Client: The site on this wheat-family (Triticinae) jacalin-type lectin domain is an exposed strand with loops around it, where greasy side chains alternate with charged ones of both signs. A binder has to cover the grease without burying a charge unpaired or setting like charges together. Here are the two chains.

Target sequence: MQMNHICLCMIQSLPMLTRAGPWGGAGDYTTYKDELEESWRIQSMTIVQDQGIIAMFECTYVDLSGKRRTTGAWGASHGHRVLNKIELGPQEVLQALSGTYVDHNEETVIESLKFVTNEDEYGPYGRTTGIPFNYDVPEDRSIVGFFGRHGGKLIAIGVYMV

Starting binder sequence: MPPETPVRISMFPVQRGKRQTVTLRVSRDGRPFDPEPRSFEVPASDDPEALLREALRAAGIPVEVVDMRLLPLDADGEWQRVEVRLRRAAAR

Here is the predicted structure of the unmutated complex.
Amino acid sequence: MQMNHICLCMIQSLPMLTRAGPWGGAGDYTTYKDELEESWRIQSMTIVQDQGIIAMFECTYVDLSGKRRTTGAWGASHGHRVLNKIELGPQEVLQALSGTYVDHNEETVIESLKFVTNEDEYGPYGRTTGIPFNYDVPEDRSIVGFFGRHGGKLIAIGVYMV
Amino acid sequence: MPPETPVRISMFPVQRGKRQTVTLRVSRDGRPFDPEPRSFEVPASDDPEALLREALRAAGIPVEVVDMRLLPLDADGEWQRVEVRLRRAAAR
Repeated sequence: MQMNHICLCMIQSLPMLTRAGPWGGAGDYTTYKDELEESWRIQSMTIVQDQGIIAMFECTYVDLSGKRRTTGAWGASHGHRVLNKIELGPQEVLQALSGTYVDHNEETVIESLKFVTNEDEYGPYGRTTGIPFNYDVPEDRSIVGFFGRHGGKLIAIGVYMV
Repeated sequence: MPPETPVRISMFPVQRGKRQTVTLRVSRDGRPFDPEPRSFEVPASDDPEALLREALRAAGIPVEVVDMRLLPLDADGEWQRVEVRLRRAAAR
């Protein structure tokens, strides 16, 4: 009796997170995937720039009950820096990520980020002089989370989509 | 125009679409000076000086920003801190 097992597997295979990227510097990545569920949406993003290069990225997720979880700061927010915070509406979904990466002090880091939703565009945050990258999700999907590598700055970023 | 003593302002800007809600708090020696922060709806910008100018205009405060410099963010990294010289706008 394999049909019921196959149906259960197909039903239980919701929500399959897939990855795109990462873009930026090489190395091991900090991920959030083990804590991310399909019911969670991106609620807000905080970006800090230092002299035109992204120094810190943080994302806050929210579930259907209103419970919030944050990635914590990816990078450092100290010093004389520019802060931008983006809050997405409840029906606003992220559909594209673009930006640049650059060699800075012998390390490849994310220079700039731009976010495109079904409702608006945010950014670019940072200077756009480096090597560009762009990812538009497939038509039937949306970006629901991030993974990345960080140290004193944001080194690399990738996306989870459903 | 008389010289202005620099003022420290903390801003909490939250952008949604083409609009931002900017909450201002005047601080003295790293502590809040005014009893309550005030919030203003302004056009979105990633330039802190532009946000401050729009918030001051929305507040009805007749001043010009002479210059501004960024300060380190607050301990939690949530407030954009600036030191700004303000000058009373010319009589109109």

Consultant: All the structures here, and every effect on binding, come from a prediction model and not from a laboratory test. In the starting model, the binder's Gln15 pairs backbone to backbone with the target's Lys85 and Glu87, and its Lys18 forms a salt bridge with the target's Asp120. That is the first working design.

Client: Take L71R+P72L, in the loop near the target's His80. What happens?

Consultant: The variant is expected to hurt badly. Leu71 only grazes the target's Gly79, His80 and Arg81, while Pro72 packs against Gly79 and His80. With both swapped, the model finds no reliable placement. Arg71 may be repelled by the target's Arg81, since both are positive.

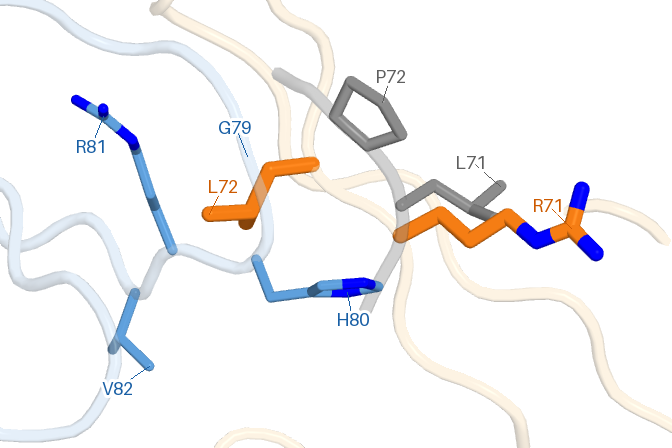
Close-up of L71R and P72L, with old side chains in gray, new ones in orange and the target's Gly79, His80, Arg81 and Val82 in blue. Only one of the repeated predictions is pictured each time, with dashes for its possible hydrogen bonds; only those that persist from model to model count as bonds in the text.

Client: And F12Y+R69Y+L70N, all on strands?

Consultant: It comes out behind in the prediction, by a plain margin. Tyr12 gains a hydrogen bond to the target's Lys85, and position 69 touches nothing before or after. Leu70 packs on the target's Arg81; Asn70 loses that and has only a backbone hydrogen bond to His80. The lost packing is a likely cost, as Asn is smaller and more polar.

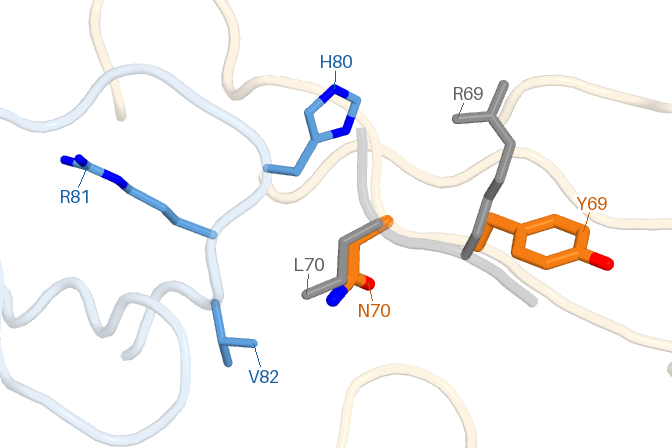
Close-up of L70N and R69Y beside the target's His80, Arg81 and Val82.

Client: Next is L71M+Q80I.

Consultant: Expected to hurt, and by a lot. In the working design, the side chain of Gln80 hydrogen-bonds to the backbone of the target's Arg81 and Leu83. The variant has no dependable pose to compare, but Ile cannot make those bonds, which may be part of the loss.

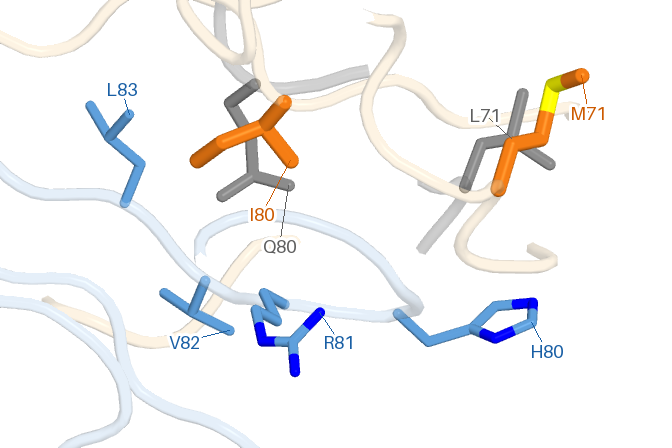
Close-up of Q80I and L71M beside the target's His80, Arg81, Val82 and Leu83.

Client: What about Q15R+R16F+E78M?

Consultant: This one falls far behind in the prediction, again without a trustworthy pose. Besides its backbone pairing, Gln15 packs on the target's Tyr122 and hydrogen-bonds to Tyr125. Arg16 and Glu78 make only slight contact. Arg15 would put a bulkier, charged side chain where neutral Gln fits, a possible cause among three swaps.

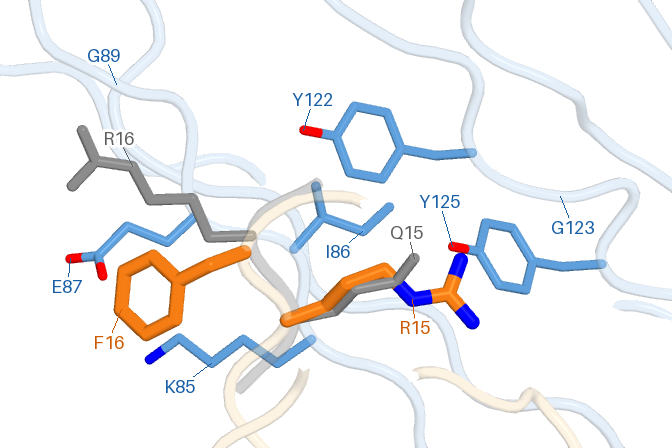
Close-up of Q15R and R16F, laid onto the earlier design's pose, near the target's Lys85, Ile86, Glu87, Gly89, Tyr122, Gly123 and Tyr125.

Client: Then R16T+D46F+P48F, which brings in two aromatics.

Consultant: The model expects a large loss. Pro48 packs on the target's Val82, and Asp46 sits at the fringe of Val82, Asn84, Pro124 and Tyr125. No firm placement survives the swaps. Greasy Phe46 may sit poorly beside polar Asn84, though nothing separates the three.

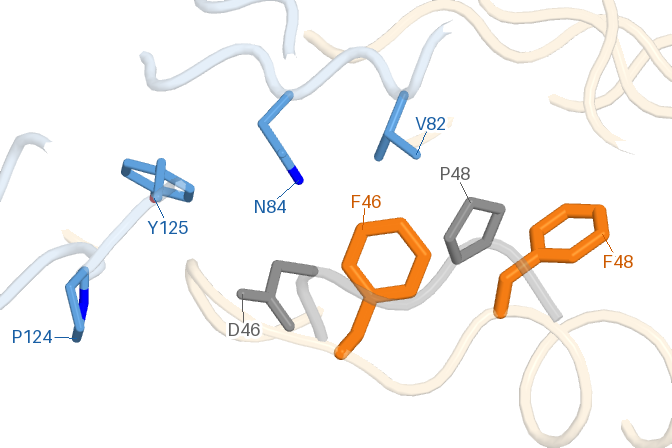
Close-up of D46F and P48F, laid onto the earlier design's pose, near the target's Val82, Asn84, Pro124 and Tyr125.

Client: R16S+L71Y?

Consultant: Far behind the working design in the prediction. Arg16 has light contact with the target's Glu87, Gly89, Pro90 and Tyr122, and the variant's own contacts cannot be read with any confidence. Ser gives up the positive charge near Glu87, which may matter; Tyr71 could equally be to blame.

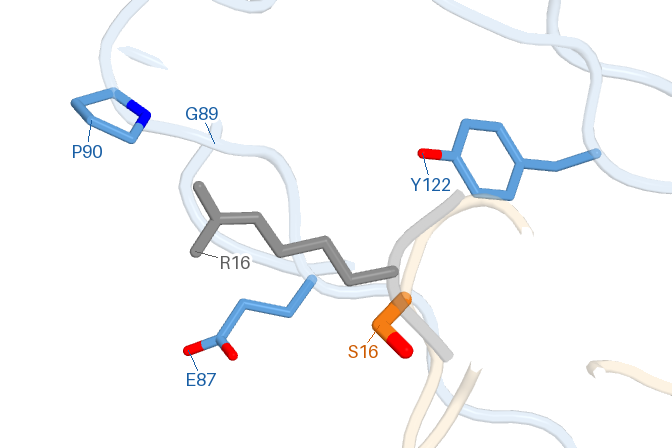
Close-up of R16S, laid onto the earlier design's pose, near the target's Glu87, Gly89, Pro90 and Tyr122.

Client: Now K18R+P72K+Q80L.

Consultant: A heavy loss is expected. Arg18 keeps the charge that Lys18 uses to pair with the target's Asp120, so that swap looks mild on paper. Leu80, however, cannot replace Gln80's hydrogen bonds to the target's backbone, a plausible contributor. The model offers no settled interface to check this against.

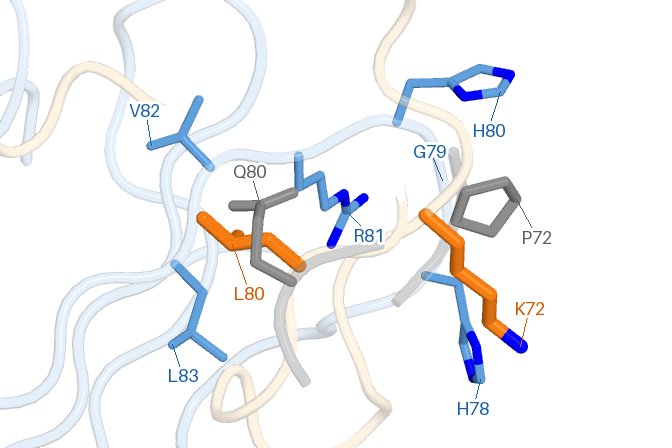
Close-up of Q80L and P72K, laid onto the earlier design's pose, near the target's His78, Gly79, His80, Arg81, Val82 and Leu83.

Client: F12Y returns, this time as F12Y+L73V.

Consultant: This variant comes out ahead in the prediction, so both swaps are carried forward. Phe12 only brushes the target's Lys85, whereas Tyr12 packs on it. Leu73 packs on the target's Val48, Ser77 and Leu83; Val73 keeps Leu83 and trades the other two for Arg81. The contacts don't show which swap matters more.

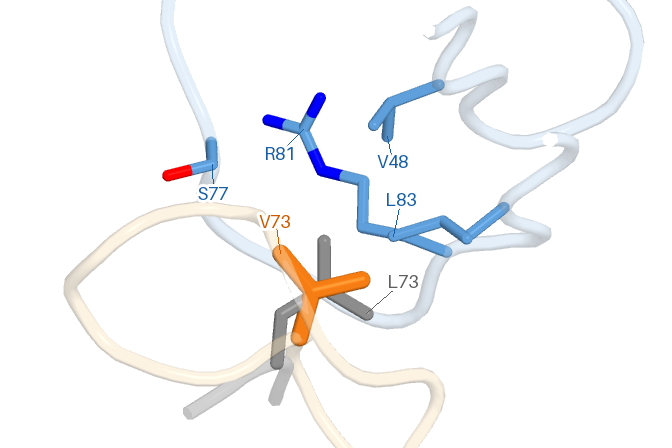
Close-up of L73V beside the target's Val48, Ser77, Arg81 and Leu83.

Client: On that new working design, R16Q+G77L.

Consultant: It is expected to hurt badly. Arg16 now packs on the target's Gly89; Gln16 only skims Gly89 and its neighbours Glu87, Glu92 and Tyr122. Leu77 reaches nothing lasting, and the whole binder shifts on the target. Losing Arg16's charge near Glu87 may loosen that edge.

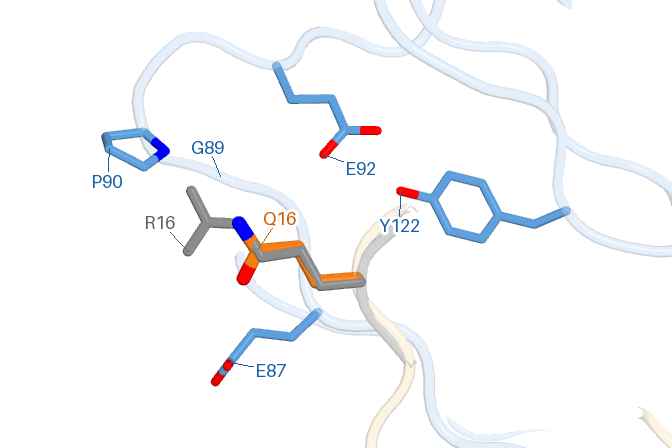
Close-up of R16Q beside the target's Glu87, Gly89, Pro90, Glu92 and Tyr122.

Client: K18P+P48K+E78W?

Consultant: Far behind in the prediction. Glu78 has a mixed position, in a salt bridge with the target's Lys85 but close to Glu58, which is also negative. Pro18 cannot keep the salt bridge to Asp120. Without a believable pose, the contacts don't say which swap does the damage.

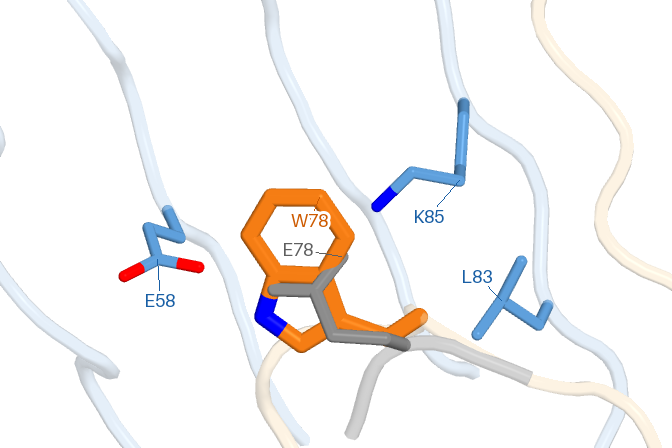
Close-up of E78W, laid onto the earlier design's pose, near the target's Glu58, Leu83 and Lys85.

Client: P13Q+L71R+Q80Y?

Consultant: Another large expected loss with no clear pose. Pro13 packs on the target's Leu83, and Gln80 now packs there too, besides its hydrogen bonds to the backbone. Tyr80 is much bulkier than Gln and may not fit the same space, but the other two swaps share the suspicion.

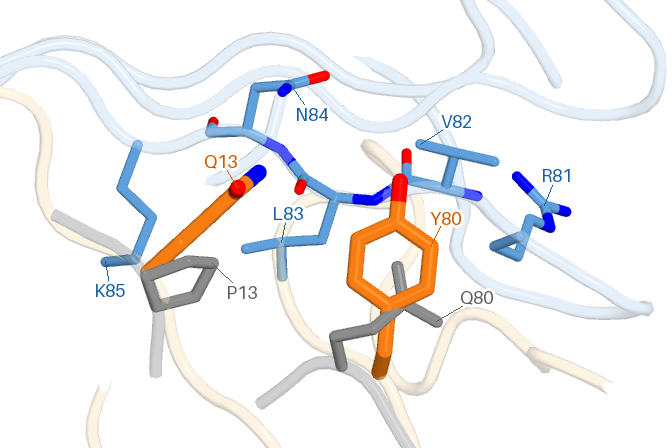
Close-up of Q80Y and P13Q, laid onto the earlier design's pose, near the target's Arg81, Val82, Leu83, Asn84 and Lys85.

Client: E78Q+Q80P, then.

Consultant: The prediction puts it well behind. Gln78 would remove the clash of charge with the target's Glu58, but also the salt bridge with Lys85. Pro80 has no side-chain group to hydrogen-bond with the target's backbone, a probable weakness. The model does not commit to any interface.

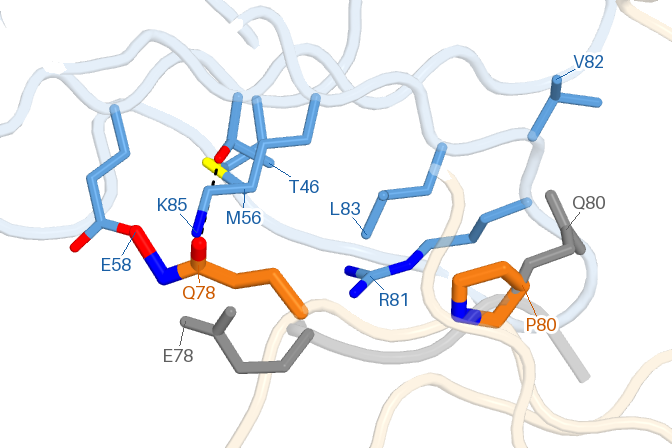
Close-up of E78Q and Q80P near the target's Thr46, Met56, Glu58, Arg81, Val82, Leu83 and Lys85.

Client: And R16K+L70W+E78L?

Consultant: Expected to hurt badly, despite some gains. Leu78 packs on the target's Met56 and Leu83, Tyr12 hydrogen-bonds to Lys85, and Gln80 packs on Val82. Against that, Lys16 loses Arg16's packing on Gly89, Trp70 merely grazes Arg81, and the salt bridge from Glu78 is gone. These contacts don't explain so large a drop.

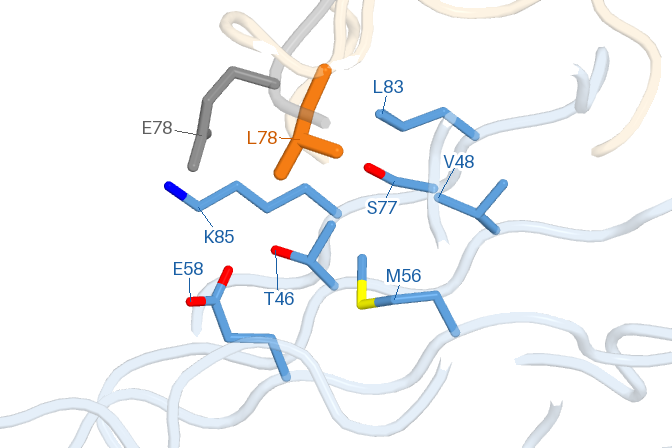
Close-up of E78L beside the target's Thr46, Val48, Met56, Glu58, Ser77, Leu83 and Lys85.

Client: K18Y+V73W?

Consultant: Far behind in the prediction, with no pose to rely on. Val73 packs on the target's Arg81 and Leu83, and Trp is much larger, so crowding is a reasonable guess. Tyr18 also gives up the charge facing Asp120.

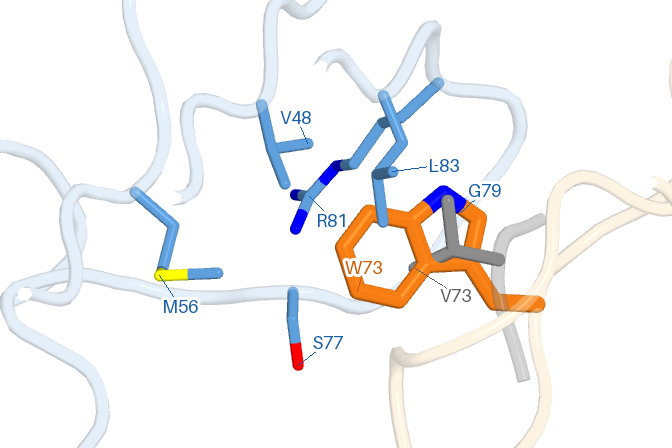
Close-up of V73W near the target's Val48, Met56, Ser77, Gly79, Arg81 and Leu83.

Client: K18P+E41T+E78W repeats two earlier swaps, without P48K.

Consultant: It comes out ahead in the prediction, and all three swaps are carried forward. Trp78 packs on the target's Thr46, Val48, Met56, Ala73, Ser77 and Leu83, and hydrogen-bonds to Glu58. Its large aromatic surface probably suits this greasy patch. Pro18 loses the salt bridge and Thr41 touches nothing, while Val73 gains packing on His80. Why the earlier combination fails is not clear.

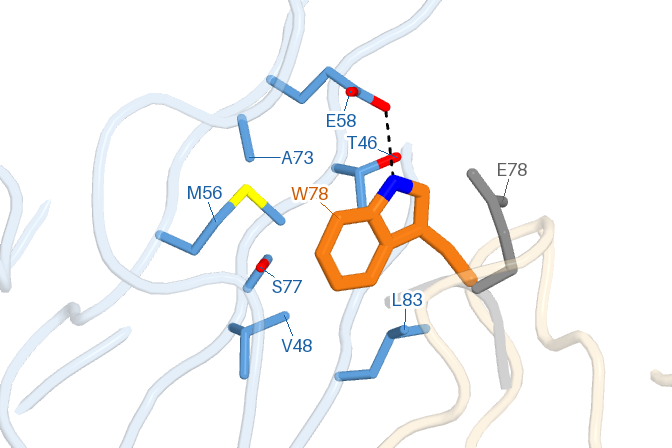
Close-up of E78W beside the target's Thr46, Val48, Met56, Glu58, Ala73, Ser77 and Leu83.

Client: P48K+R88P, on top of that?

Consultant: A large loss is expected. Neither Pro48 nor Arg88 has steady contact with the target in the working design, so the interface offers no explanation. Pro88 may disturb the binder's own strand, because proline lacks the backbone hydrogen that strand pairing uses.

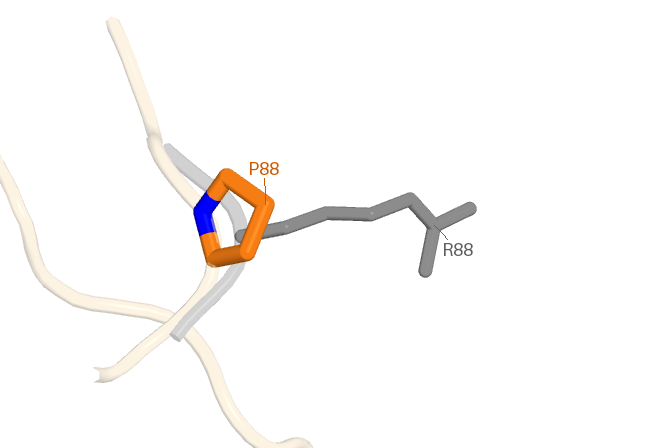
Close-up of R88P, laid onto the earlier design's pose, with no target residue close enough to be drawn.

Client: P18N+P48K?

Consultant: The variant is expected to help, and both swaps join the working design. The side chain of Lys48 hydrogen-bonds to the backbone of the target's Leu83, where Pro48 has no steady contact. Asn18, like Pro18, just touches Asp120. Lys48's new bond is the likelier source of the gain, though the two are not tested apart.

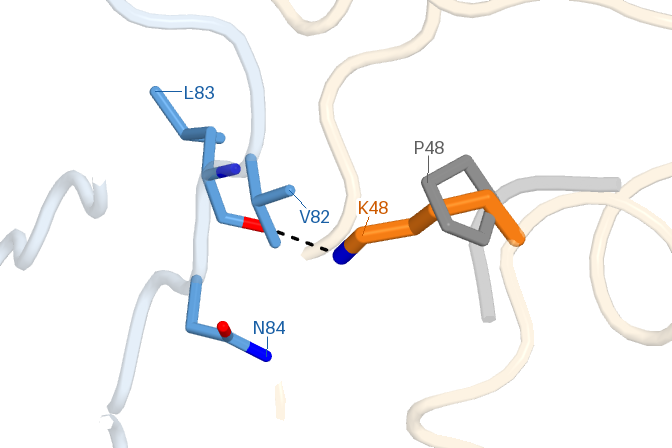
Close-up of P48K beside the target's Val82, Leu83 and Asn84.

Client: N18Q+L70F?

Consultant: It comes out behind, plainly but not drastically, and is not carried forward. Gln18 gains a hydrogen bond to the target's Asp120, and Phe70 packs on Val82 with a backbone hydrogen bond to Arg81. But Leu70's packing on Arg81 disappears, as does Pro13's on Leu83. Phe's extra size may cause that rearrangement.

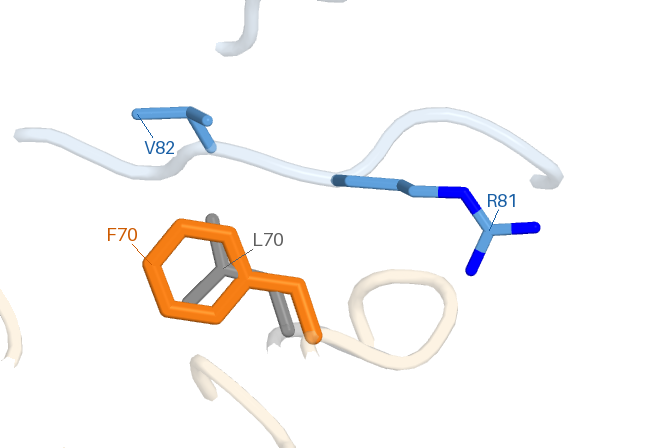
Close-up of L70F beside the target's Arg81 and Val82.

Client: Which design is best overall, and what does it carry?

Consultant: The best is the working design from P18N+P48K. Against the start it carries F12Y, K18N, E41T, P48K, L73V and E78W. It is predicted to bind far better than the start, through a confidently modelled interface; whether it really binds is unknown.

Final binder sequence: MPPETPVRISMYPVQRGNRQTVTLRVSRDGRPFDPEPRSFTVPASDDKEALLREALRAAGIPVEVVDMRLLPVDADGWWQRVEVRLRRAAAR

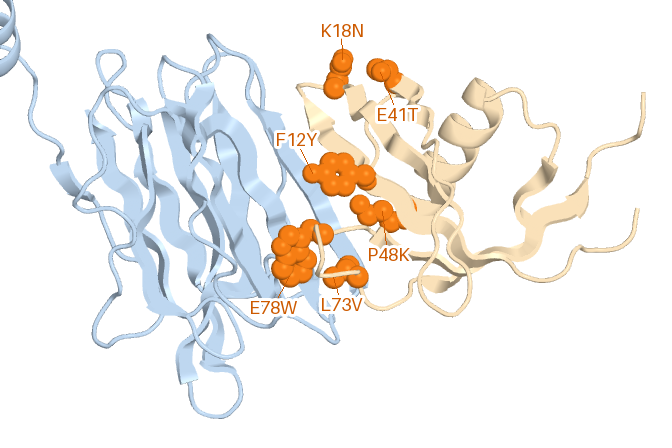
The whole final complex, with the target in pale blue, the binder in pale orange and the side chains that differ from the start as orange spheres.

Client: So what does this target want from a binder?

Consultant: The predictions favor a strand laid along the target's own, with Gln15 pairing with the backbone of Lys85 and Glu87, and Gly17 bonding to Tyr122. Beside it, they favor Tyr12 on Lys85, Pro13 on Leu83, and Arg16, which ends in a salt bridge with Glu87. All five replacements tried for Arg16, even Lys, fall far behind, though always alongside other swaps.

At position 78 they favor a broad aromatic that can also hydrogen-bond near Glu58. Trp appears in one losing combination too, so its setting matters. At 80 they favor Gln, which reaches the target's backbone; Ile, Leu, Tyr and Pro all appear in heavy losses, never alone. Leu70 and a compact Val73 suit the area around Arg81, and Lys48 can reach the backbone of Leu83.

The salt bridge from position 18 to Asp120 looks dispensable, since the best design lacks it. The things to avoid are a positive charge at 71 facing Arg81, oversized side chains at 70 and 73, and proline within the binder's strands at 80 or 88. Those cautions are tentative, because every one rests on swaps made together.